Replacements in a nanobody against an HPt domain-containing protein

The target, an HPt domain-containing protein from unclassified Betaproteobacteria: MRMKIRLEVEPSLKELVPDFLENRRRDLERMRQALQAGDLAAIRDVGQNIRCFSRVYGFDDLTALGEEIRCAADECSTMRIVSLQGKLADYLSRVEIG

The starting binder, a nanobody: QVQLQESGGGLVQPGGSLRLSCAASGSVSSIKLMGWYRQPPGKQREWVATIFSNGKIAYADSVKGRFAISRDNAKNTVYLQMNDLKPEDTAVYYCNAESRRGESWGQGTQVTVSS

A model of the two together, with the target as the first chain:
Amino acid sequence: MRMKIRLEVEPSLKELVPDFLENRRRDLERMRQALQAGDLAAIRDVGQNIRCFSRVYGFDDLTALGEEIRCAADECSTMRIVSLQGKLADYLSRVEIG
Amino acid sequence: QVQLQESGGGLVQPGGSLRLSCAASGSVSSIKLMGWYRQPPGKQREWVATIFSNGKIAYADSVKGRFAISRDNAKNTVYLQMNDLKPEDTAVYYCNAESRRGESWGQGTQVTVSS
Repeated sequence: MRMKIRLEVEPSLKELVPDFLENRRRDLERMRQALQAGDLAAIRDVGQNIRCFSRVYGFDDLTALGEEIRCAADECSTMRIVSLQGKLADYLSRVEIG
Repeated sequence: QVQLQESGGGLVQPGGSLRLSCAASGSVSSIKLMGWYRQPPGKQREWVATIFSNGKIAYADSVKGRFAISRDNAKNTVYLQMNDLKPEDTAVYYCNAESRRGESWGQGTQVTVSS
């Protein structure tokens, strides 16, 4: 059984988190498609979105991961982007609302 | 699916005020939050304020007490009242919305605080 990652969120925002997570899964799919197409600008945009929207909820792990993705795209570091794609996919598959 | 249009930017002296507006159209019933970000010259886009569909409001520390976000549900419009403006508030201000089907950004409105 895979270990789950519990997201701590202000109780008044709990009801909004499922839609937030679904949008991050769409960001992961955008990232996969952009990487296949060699579209670094789109990968940078995904990183910015993850950083910006995760910041609002105080989800520090996702915020940091979004920043890493943005930086890797700015550096044109394809190997790092592939690694970060895997980290994002794993994170989102393990996350639960706490 | 959701289109956003900002307005209200301009040139203002330090200590002055401006009110930004962001009108949402399209699939507006699916919106879960709307907010404001800003991008200062040569810097990354940074969070300013958010109003959630349940009415909760959050601000970045740098603007607390000076800025106020509000929403007119009948018009699907969010406002940012900016008071006691400082030179470091100079930026392009972007409206955003997040919905069940993704996120949207406006085109931005320039706010310049200069004497």

The target's site is helical, with nonpolar and aromatic residues (L13, L16, F20, C52, F53, V56, Y57) alongside polar and charged ones (D19, N23, R24, R26, N49). Numbering is sequential along each chain and follows no antibody scheme. All structures and binding changes here are computed, not measured.

1. Problem: Binder F52 in CDR2 rests against target L13, L16, V56 and Y57, and binder N96 in CDR3 against target F53. Is complex formation favoured or disfavoured by F to L at position 52 with N to W at position 96? Solution: Strongly disfavoured, in the prediction. The binder shifts, L52 reaches only target V56 and Y57, and W96 stays on target F53. Lost ring contact or added bulk could be responsible. The starting design stays.

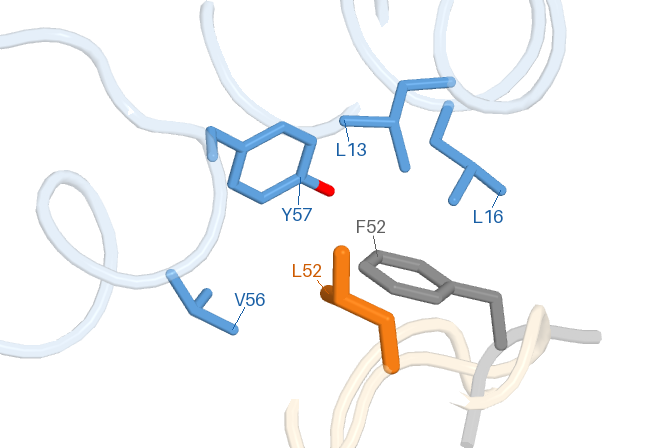
F to L at position 52, with the old side chain gray, the new one orange, and target L13, L16, V56 and Y57 blue. These views use one predicted model apiece and draw its polar contacts as dashes; the description keeps to bonds found in a majority of the models.

2. Problem: Binder S99 and G102 in CDR3 hydrogen-bond to target N23 through their backbones. Claim: a variant with S to T at position 99 and G to S at position 102 binds about as well as the best design so far. True or false? Solution: True, predicted binding is about equal. T99 keeps its bond, S102 only grazes target N23, and binder R101 meets target R26, perhaps compensating. Neither replacement is kept.

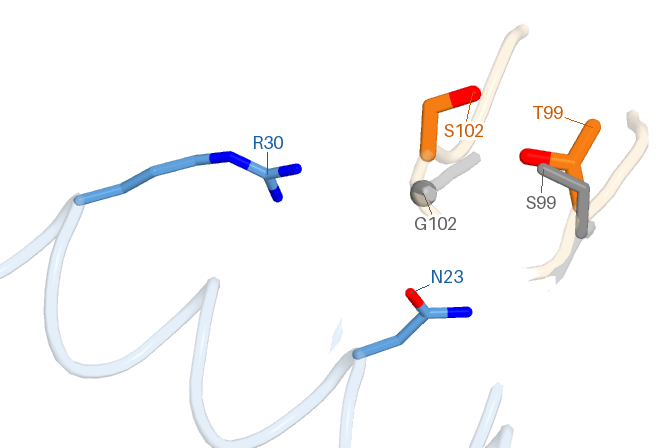
G to S at position 102 and S to T at position 99, with target N23 and R30.

3. Problem: Binder K56 in CDR2 brushes target S12 and L13, while binder E98 in CDR3 forms a salt bridge with target R24 and touches F53. Could you say whether K to S at position 56 with E to Y at position 98 is favourable? Solution: No, it is predicted to be very unfavourable, and is dropped. Y98 lies against target D19 and F20, bonding to their backbones, and binder K32 loses its salt bridge to target D19. Giving up both charge pairs probably outweighs the new contacts.

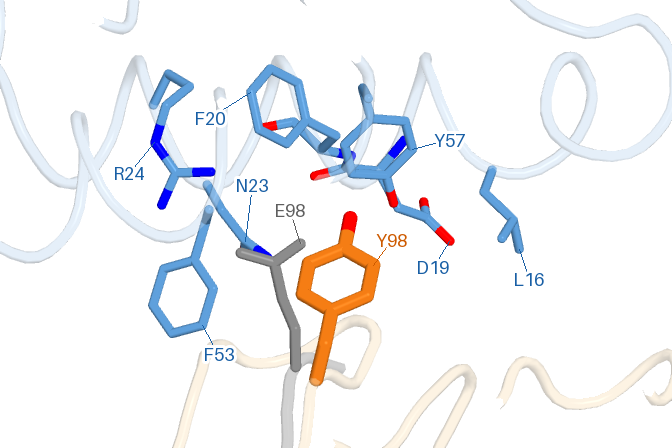
E to Y at position 98, with target D19, F20, R24 and F53.

4. Problem: Binder T50 in CDR2 touches target V56, and the binder's G102 backbone bonds to target N23. Is a version with T to V at position 50 and G to L at position 102 a better binder than the best design so far? Solution: No, it is modelled as poorer, and is set aside. V50 still meets target V56, but L102 merely skims target N23 and R26, and binder E98 leaves target R24 and F53. The bulky leucine may unsettle the loop.

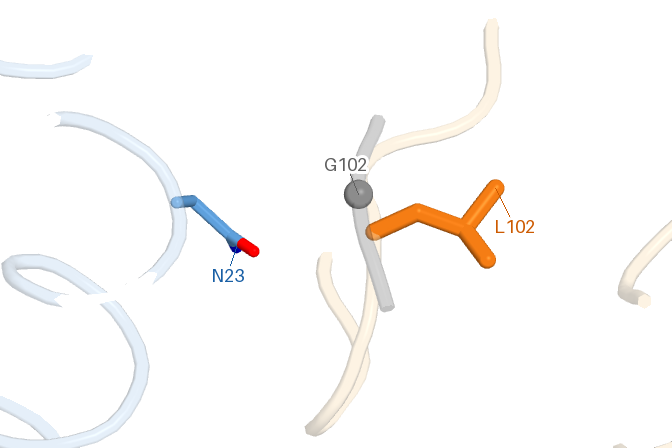
G to L at position 102, with target N23.

5. Problem: Binder L33 in CDR1 touches target Y57, and the binder's S99 backbone bonds to target N23. Does a variant with L to F at position 33 and S to A at position 99 outperform the best design so far? Solution: Yes, it is predicted to, and both replacements carry forward. F33 spans target F53, V56 and Y57, though binder W47 leaves V56. A99 retains the backbone bond. Wider nonpolar contact is a plausible reason, but alanine may contribute too.

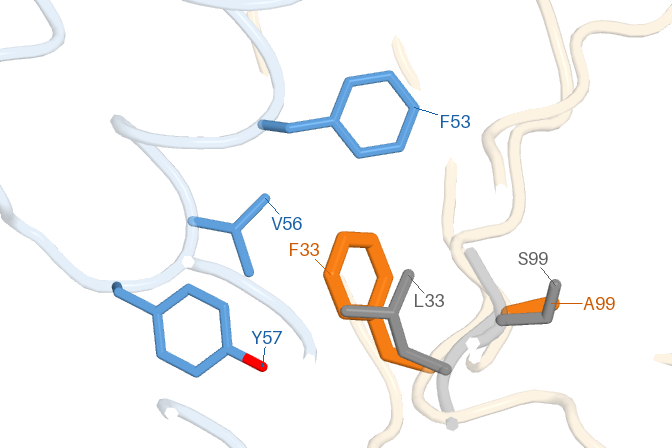
L to F at position 33 and S to A at position 99, with target F53, V56 and Y57.

6. Problem: In CDR2, binder S53 grazes target L16, and binder N54 hydrogen-bonds to the backbone of target S12. With S to Q at position 53 and N to P at position 54, would binding get stronger? Solution: No, it is expected to weaken, so neither is kept. Neither new residue holds a lasting contact, and binder T50 and F52 lose target V56 and Y57, respectively. Proline cannot donate a hydrogen bond and may also reshape the loop.

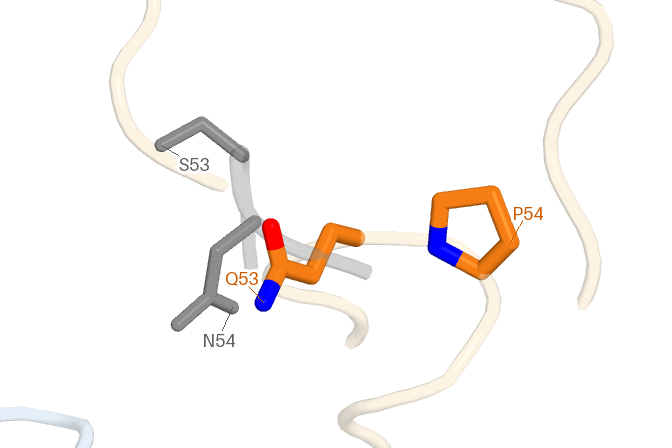
N to P at position 54 and S to Q at position 53, with the old binder laid onto the new pose and no target residue near enough to draw.

7. Problem: Binder F52 contacts target L13, L16, V56 and Y57, and the binder's A99 backbone bonds to target N23. Is complex formation favoured or disfavoured by F to W at position 52 with A to K at position 99? Solution: Disfavoured, as computed, and the pair is dropped. K99 keeps the bond, but W52 meets only target L13 and V56, and binder E98 loses its bridge to target R24. The larger ring may fit less well, though lysine's share is unknown.

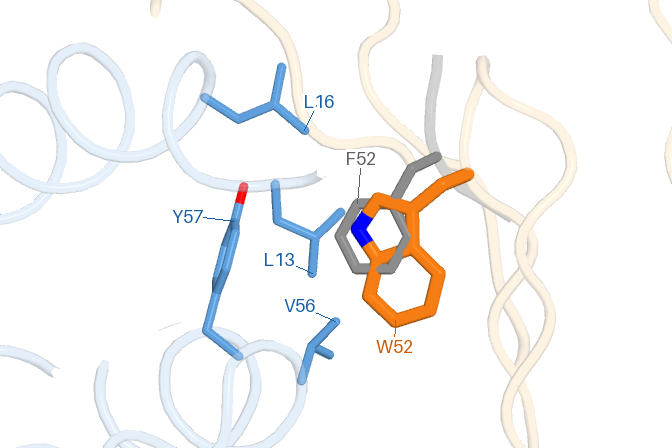
F to W at position 52, with target L13, L16, V56 and Y57.

8. Problem: Binder K56 now pairs with target E10 and touches L13, while binder E98 pairs with target R24 and touches F20, N23 and F53. Claim: K to S at position 56 with E to D at position 98 leaves binding about equal. True or false? Solution: False, predicted binding is far worse, and neither is kept. S56 has no stable contact, while D98 touches target F53 and hydrogen-bonds to Y57. Serine lacks the charge and aspartate probably lacks the reach for the former salt bridges.

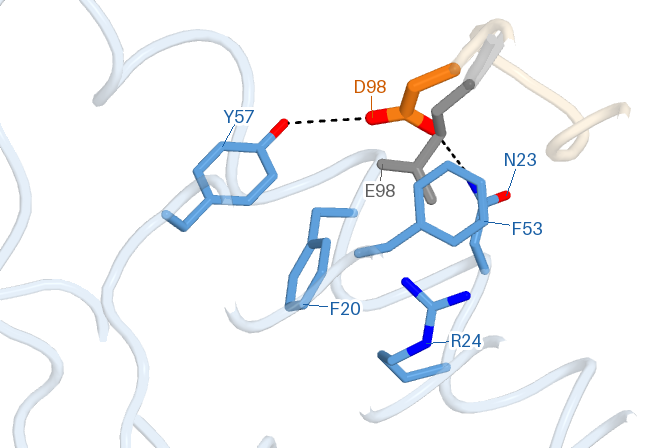
E to D at position 98, with target F20, N23, R24, F53 and Y57.

9. Problem: Binder S53 grazes target L16. Binder E103 in CDR3 forms salt bridges with target R24 and R30, touches F53 and lies near the negative D27. Could you say whether S to N at position 53 with E to Y at position 103 is favourable? Solution: It is predicted to be neutral, and is not adopted. N53 still grazes target L16, while Y103 hydrogen-bonds to target R30 and N49 and touches F53. These bonds and relief of repulsion may offset the lost bridges.

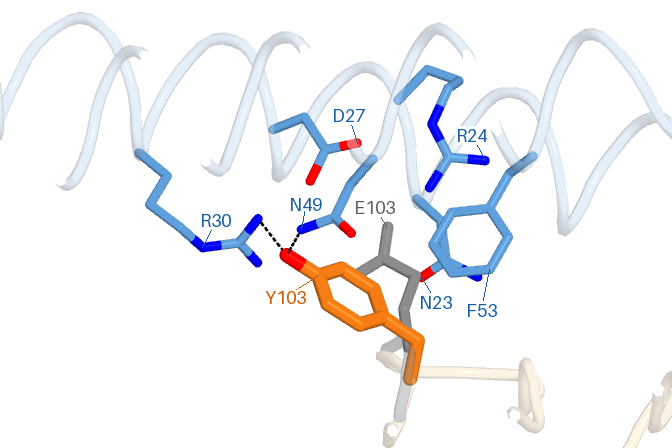
E to Y at position 103, with target R24, D27, R30, N49 and F53.

10. Problem: Binder K32 in CDR1 lies against target D19 in a salt bridge, and binder F52 covers target L13, L16, V56 and Y57. Is the version with K to R at position 32 and F to L at position 52 the better binder? Solution: No, it is modelled as much poorer, and is discarded. R32 keeps the bridge and reaches target L16, but L52 holds only target L13. As in step 1, losing the ring is a likely cost.

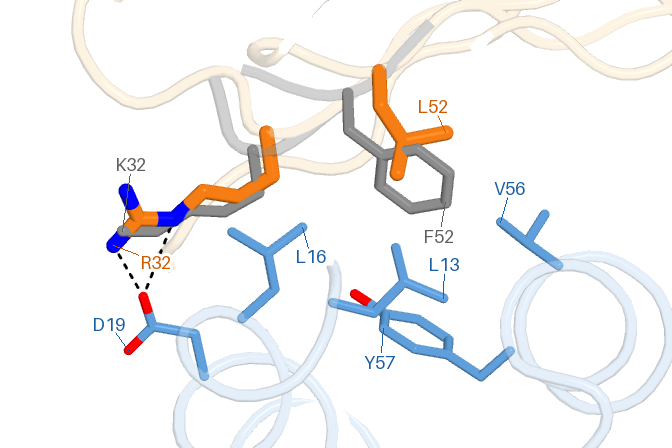
F to L at position 52 and K to R at position 32, with target L13, L16, D19, V56 and Y57.

11. Problem: Binder A97 in CDR3 skims target F53, and binder E98 pairs with target R24 while touching F20, N23 and F53. Does a variant with A to K at position 97 and E to Y at position 98 outperform the best design so far? Solution: No, it is predicted to underperform greatly, and is dropped. K97 finds no lasting partner, and Y98 settles against target L16, D19 and F20. Its hydrogen bonds to the target backbone seem a poor substitute for the salt bridge.

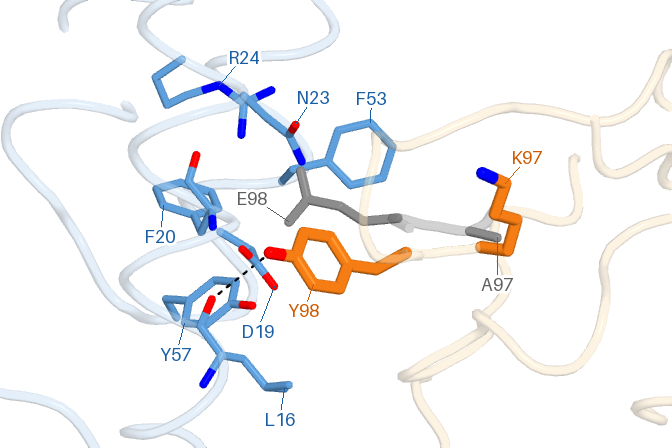
E to Y at position 98 and A to K at position 97, with target L16, D19, F20, R24 and F53.

12. Problem: Binder K32 pairs with target D19, and binder E103 with target R24 and R30, beside D27 and F53. With K to R at position 32 and E to Q at position 103, would binding get stronger? Solution: Yes, it is expected to, and both carry forward. R32 keeps its salt bridge, Q103 hydrogen-bonds to target D27 while staying on F53, and the binder's R100 backbone gains a bond to target N23. A neutral amide may ease repulsion while preserving shape, although either replacement could account for the gain.

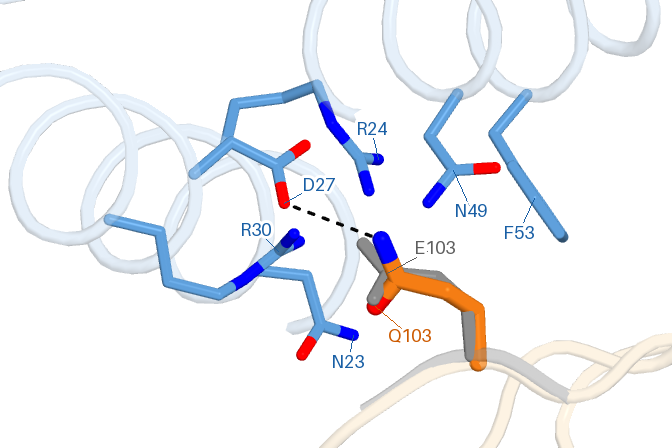
E to Q at position 103, with target N23, R24, D27, R30 and F53.

13. Problem: Binder S104 in CDR3 has only glancing contact with target F53. Is complex formation favoured or disfavoured by S to T at position 104? Solution: Neither, as modelled. T104 is just as peripheral, so its extra methyl group probably has little to engage. Serine stays.

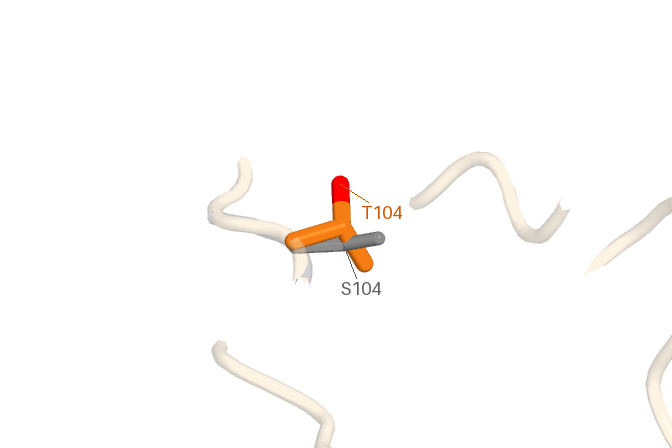
S to T at position 104, with no target residue near enough to draw.

14. Problem: Binder R101 in CDR3 lies against target R26, although both are positive. Claim: R to E at position 101 leaves binding about equal. True or false? Solution: True, by prediction, and arginine stays. E101 touches target R26 without forming a salt bridge, and binder R100 loses its backbone bond to target N23. Charge appears to matter little here.

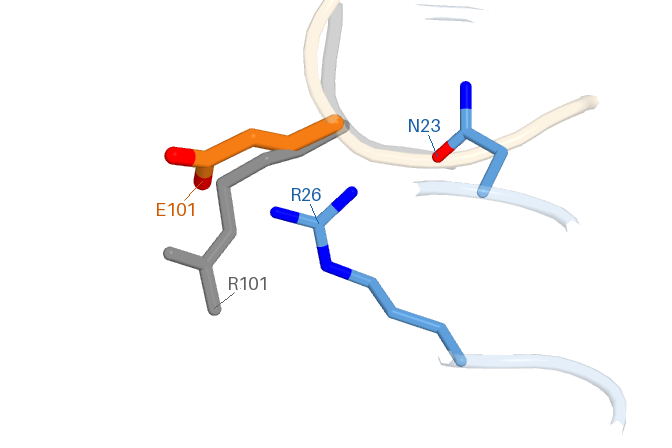
R to E at position 101, with target N23 and R26.

15. Problem: Binder F33 rests on target F53, V56 and Y57. Could you say whether F to R at position 33 is favourable? Solution: Yes, it is predicted to be favourable, and it carries forward. R33 touches target F53 and sits near the positive R24. In the framework, binder Y37 gains contact with target F53 but loses its bond to C52, while binder R45 gains target Q48 and C52. This resettling may help, but the contacts do not clearly explain the gain.

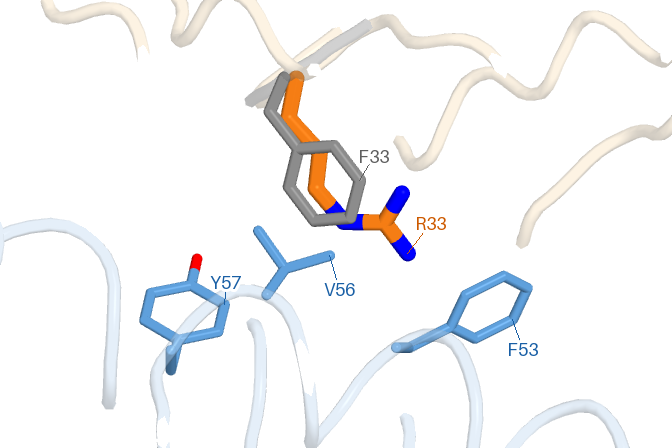
F to R at position 33, with target F53, V56 and Y57.

16. Problem: Binder R33 touches target F53 near R24, and binder R101 touches target R26. Is the version with R to L at position 33 and R to Y at position 101 the better binder? Solution: No, it is computed to be far poorer, and is set aside. L33 meets target F53 and Y57, while Y101 only brushes target N23 and R26. Binder Y37 and R45 lose their recent contacts with target F53 and C52, respectively. That reversal may matter, though the replacements cannot be separated.

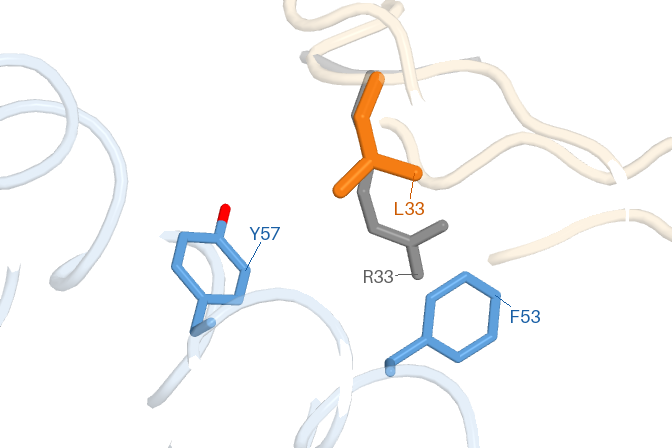
R to L at position 33, with target F53 and Y57.

17. Problem: Binder R101 leans on target R26. Does a variant with R to F at position 101 outperform the best design so far? Solution: No, they are predicted to perform alike, so arginine stays. F101 also leans on target R26, suggesting that quite different side chains can supply this contact.

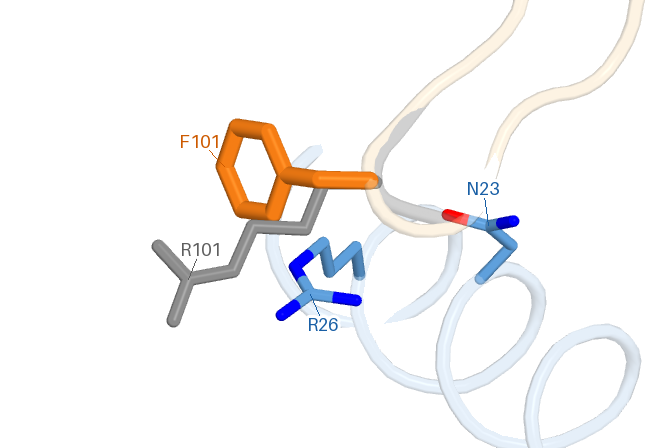
R to F at position 101, with target N23 and R26.

18. Problem: Binder F52 contacts target L13, L16, V56 and Y57, and binder R101 contacts target R26. With F to M at position 52 and R to G at position 101, would binding get stronger? Solution: No, it is expected to weaken sharply, and neither is kept. M52 misses target V56, and G101 scarcely reaches target N23 and R26. Methionine may fill the patch less fully, and glycine may loosen CDR3.

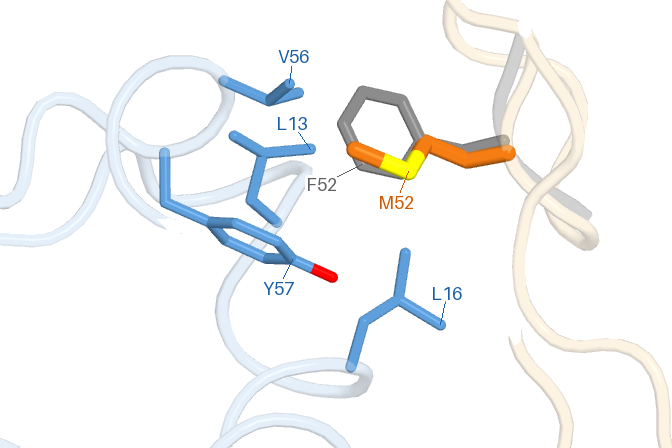
F to M at position 52, with target L13, L16, V56 and Y57.

The best design overall comes from step 15: QVQLQESGGGLVQPGGSLRLSCAASGSVSSIRRMGWYRQPPGKQREWVATIFSNGKIAYADSVKGRFAISRDNAKNTVYLQMNDLKPEDTAVYYCNAEARRGQSWGQGTQVTVSS

It differs from the start by R32, R33, A99 and Q103. It is predicted to bind far better, with a confidently modelled interface.

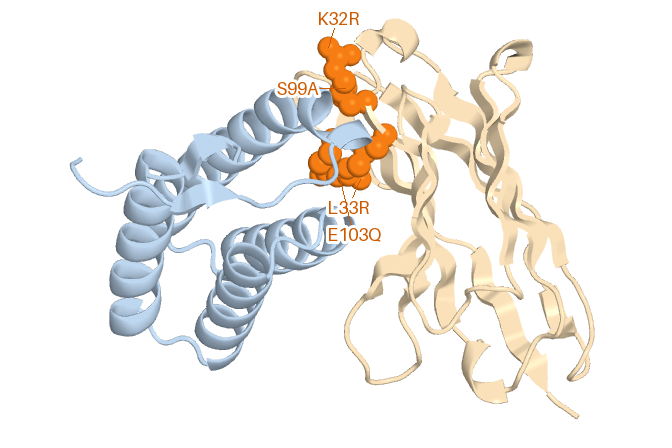
The final complex, with the target pale blue, the binder pale orange and side chains that differ from the start as orange spheres.

The predictions favour phenylalanine at binder position 52, covering target L13, L16, V56 and Y57, and glutamate at 98, reaching target R24. They also favour a positive residue at 32 for target D19, arginine at 33 against target F53 and, together with arginine at 32, glutamine at 103. The binder's CDR3 backbone holds target N23 and R26, while its framework residues Y37, Q44, R45, W47 and W105 engage the target from Q48 to V56 and at R70.

Binder position 101 tolerates glutamate or phenylalanine, and 104 tolerates threonine. The predictions argue against leucine, methionine or tryptophan at 52, tyrosine or aspartate at 98, proline at 54, leucine at 102 and a return to leucine at 33, although each of these warnings rests on paired replacements.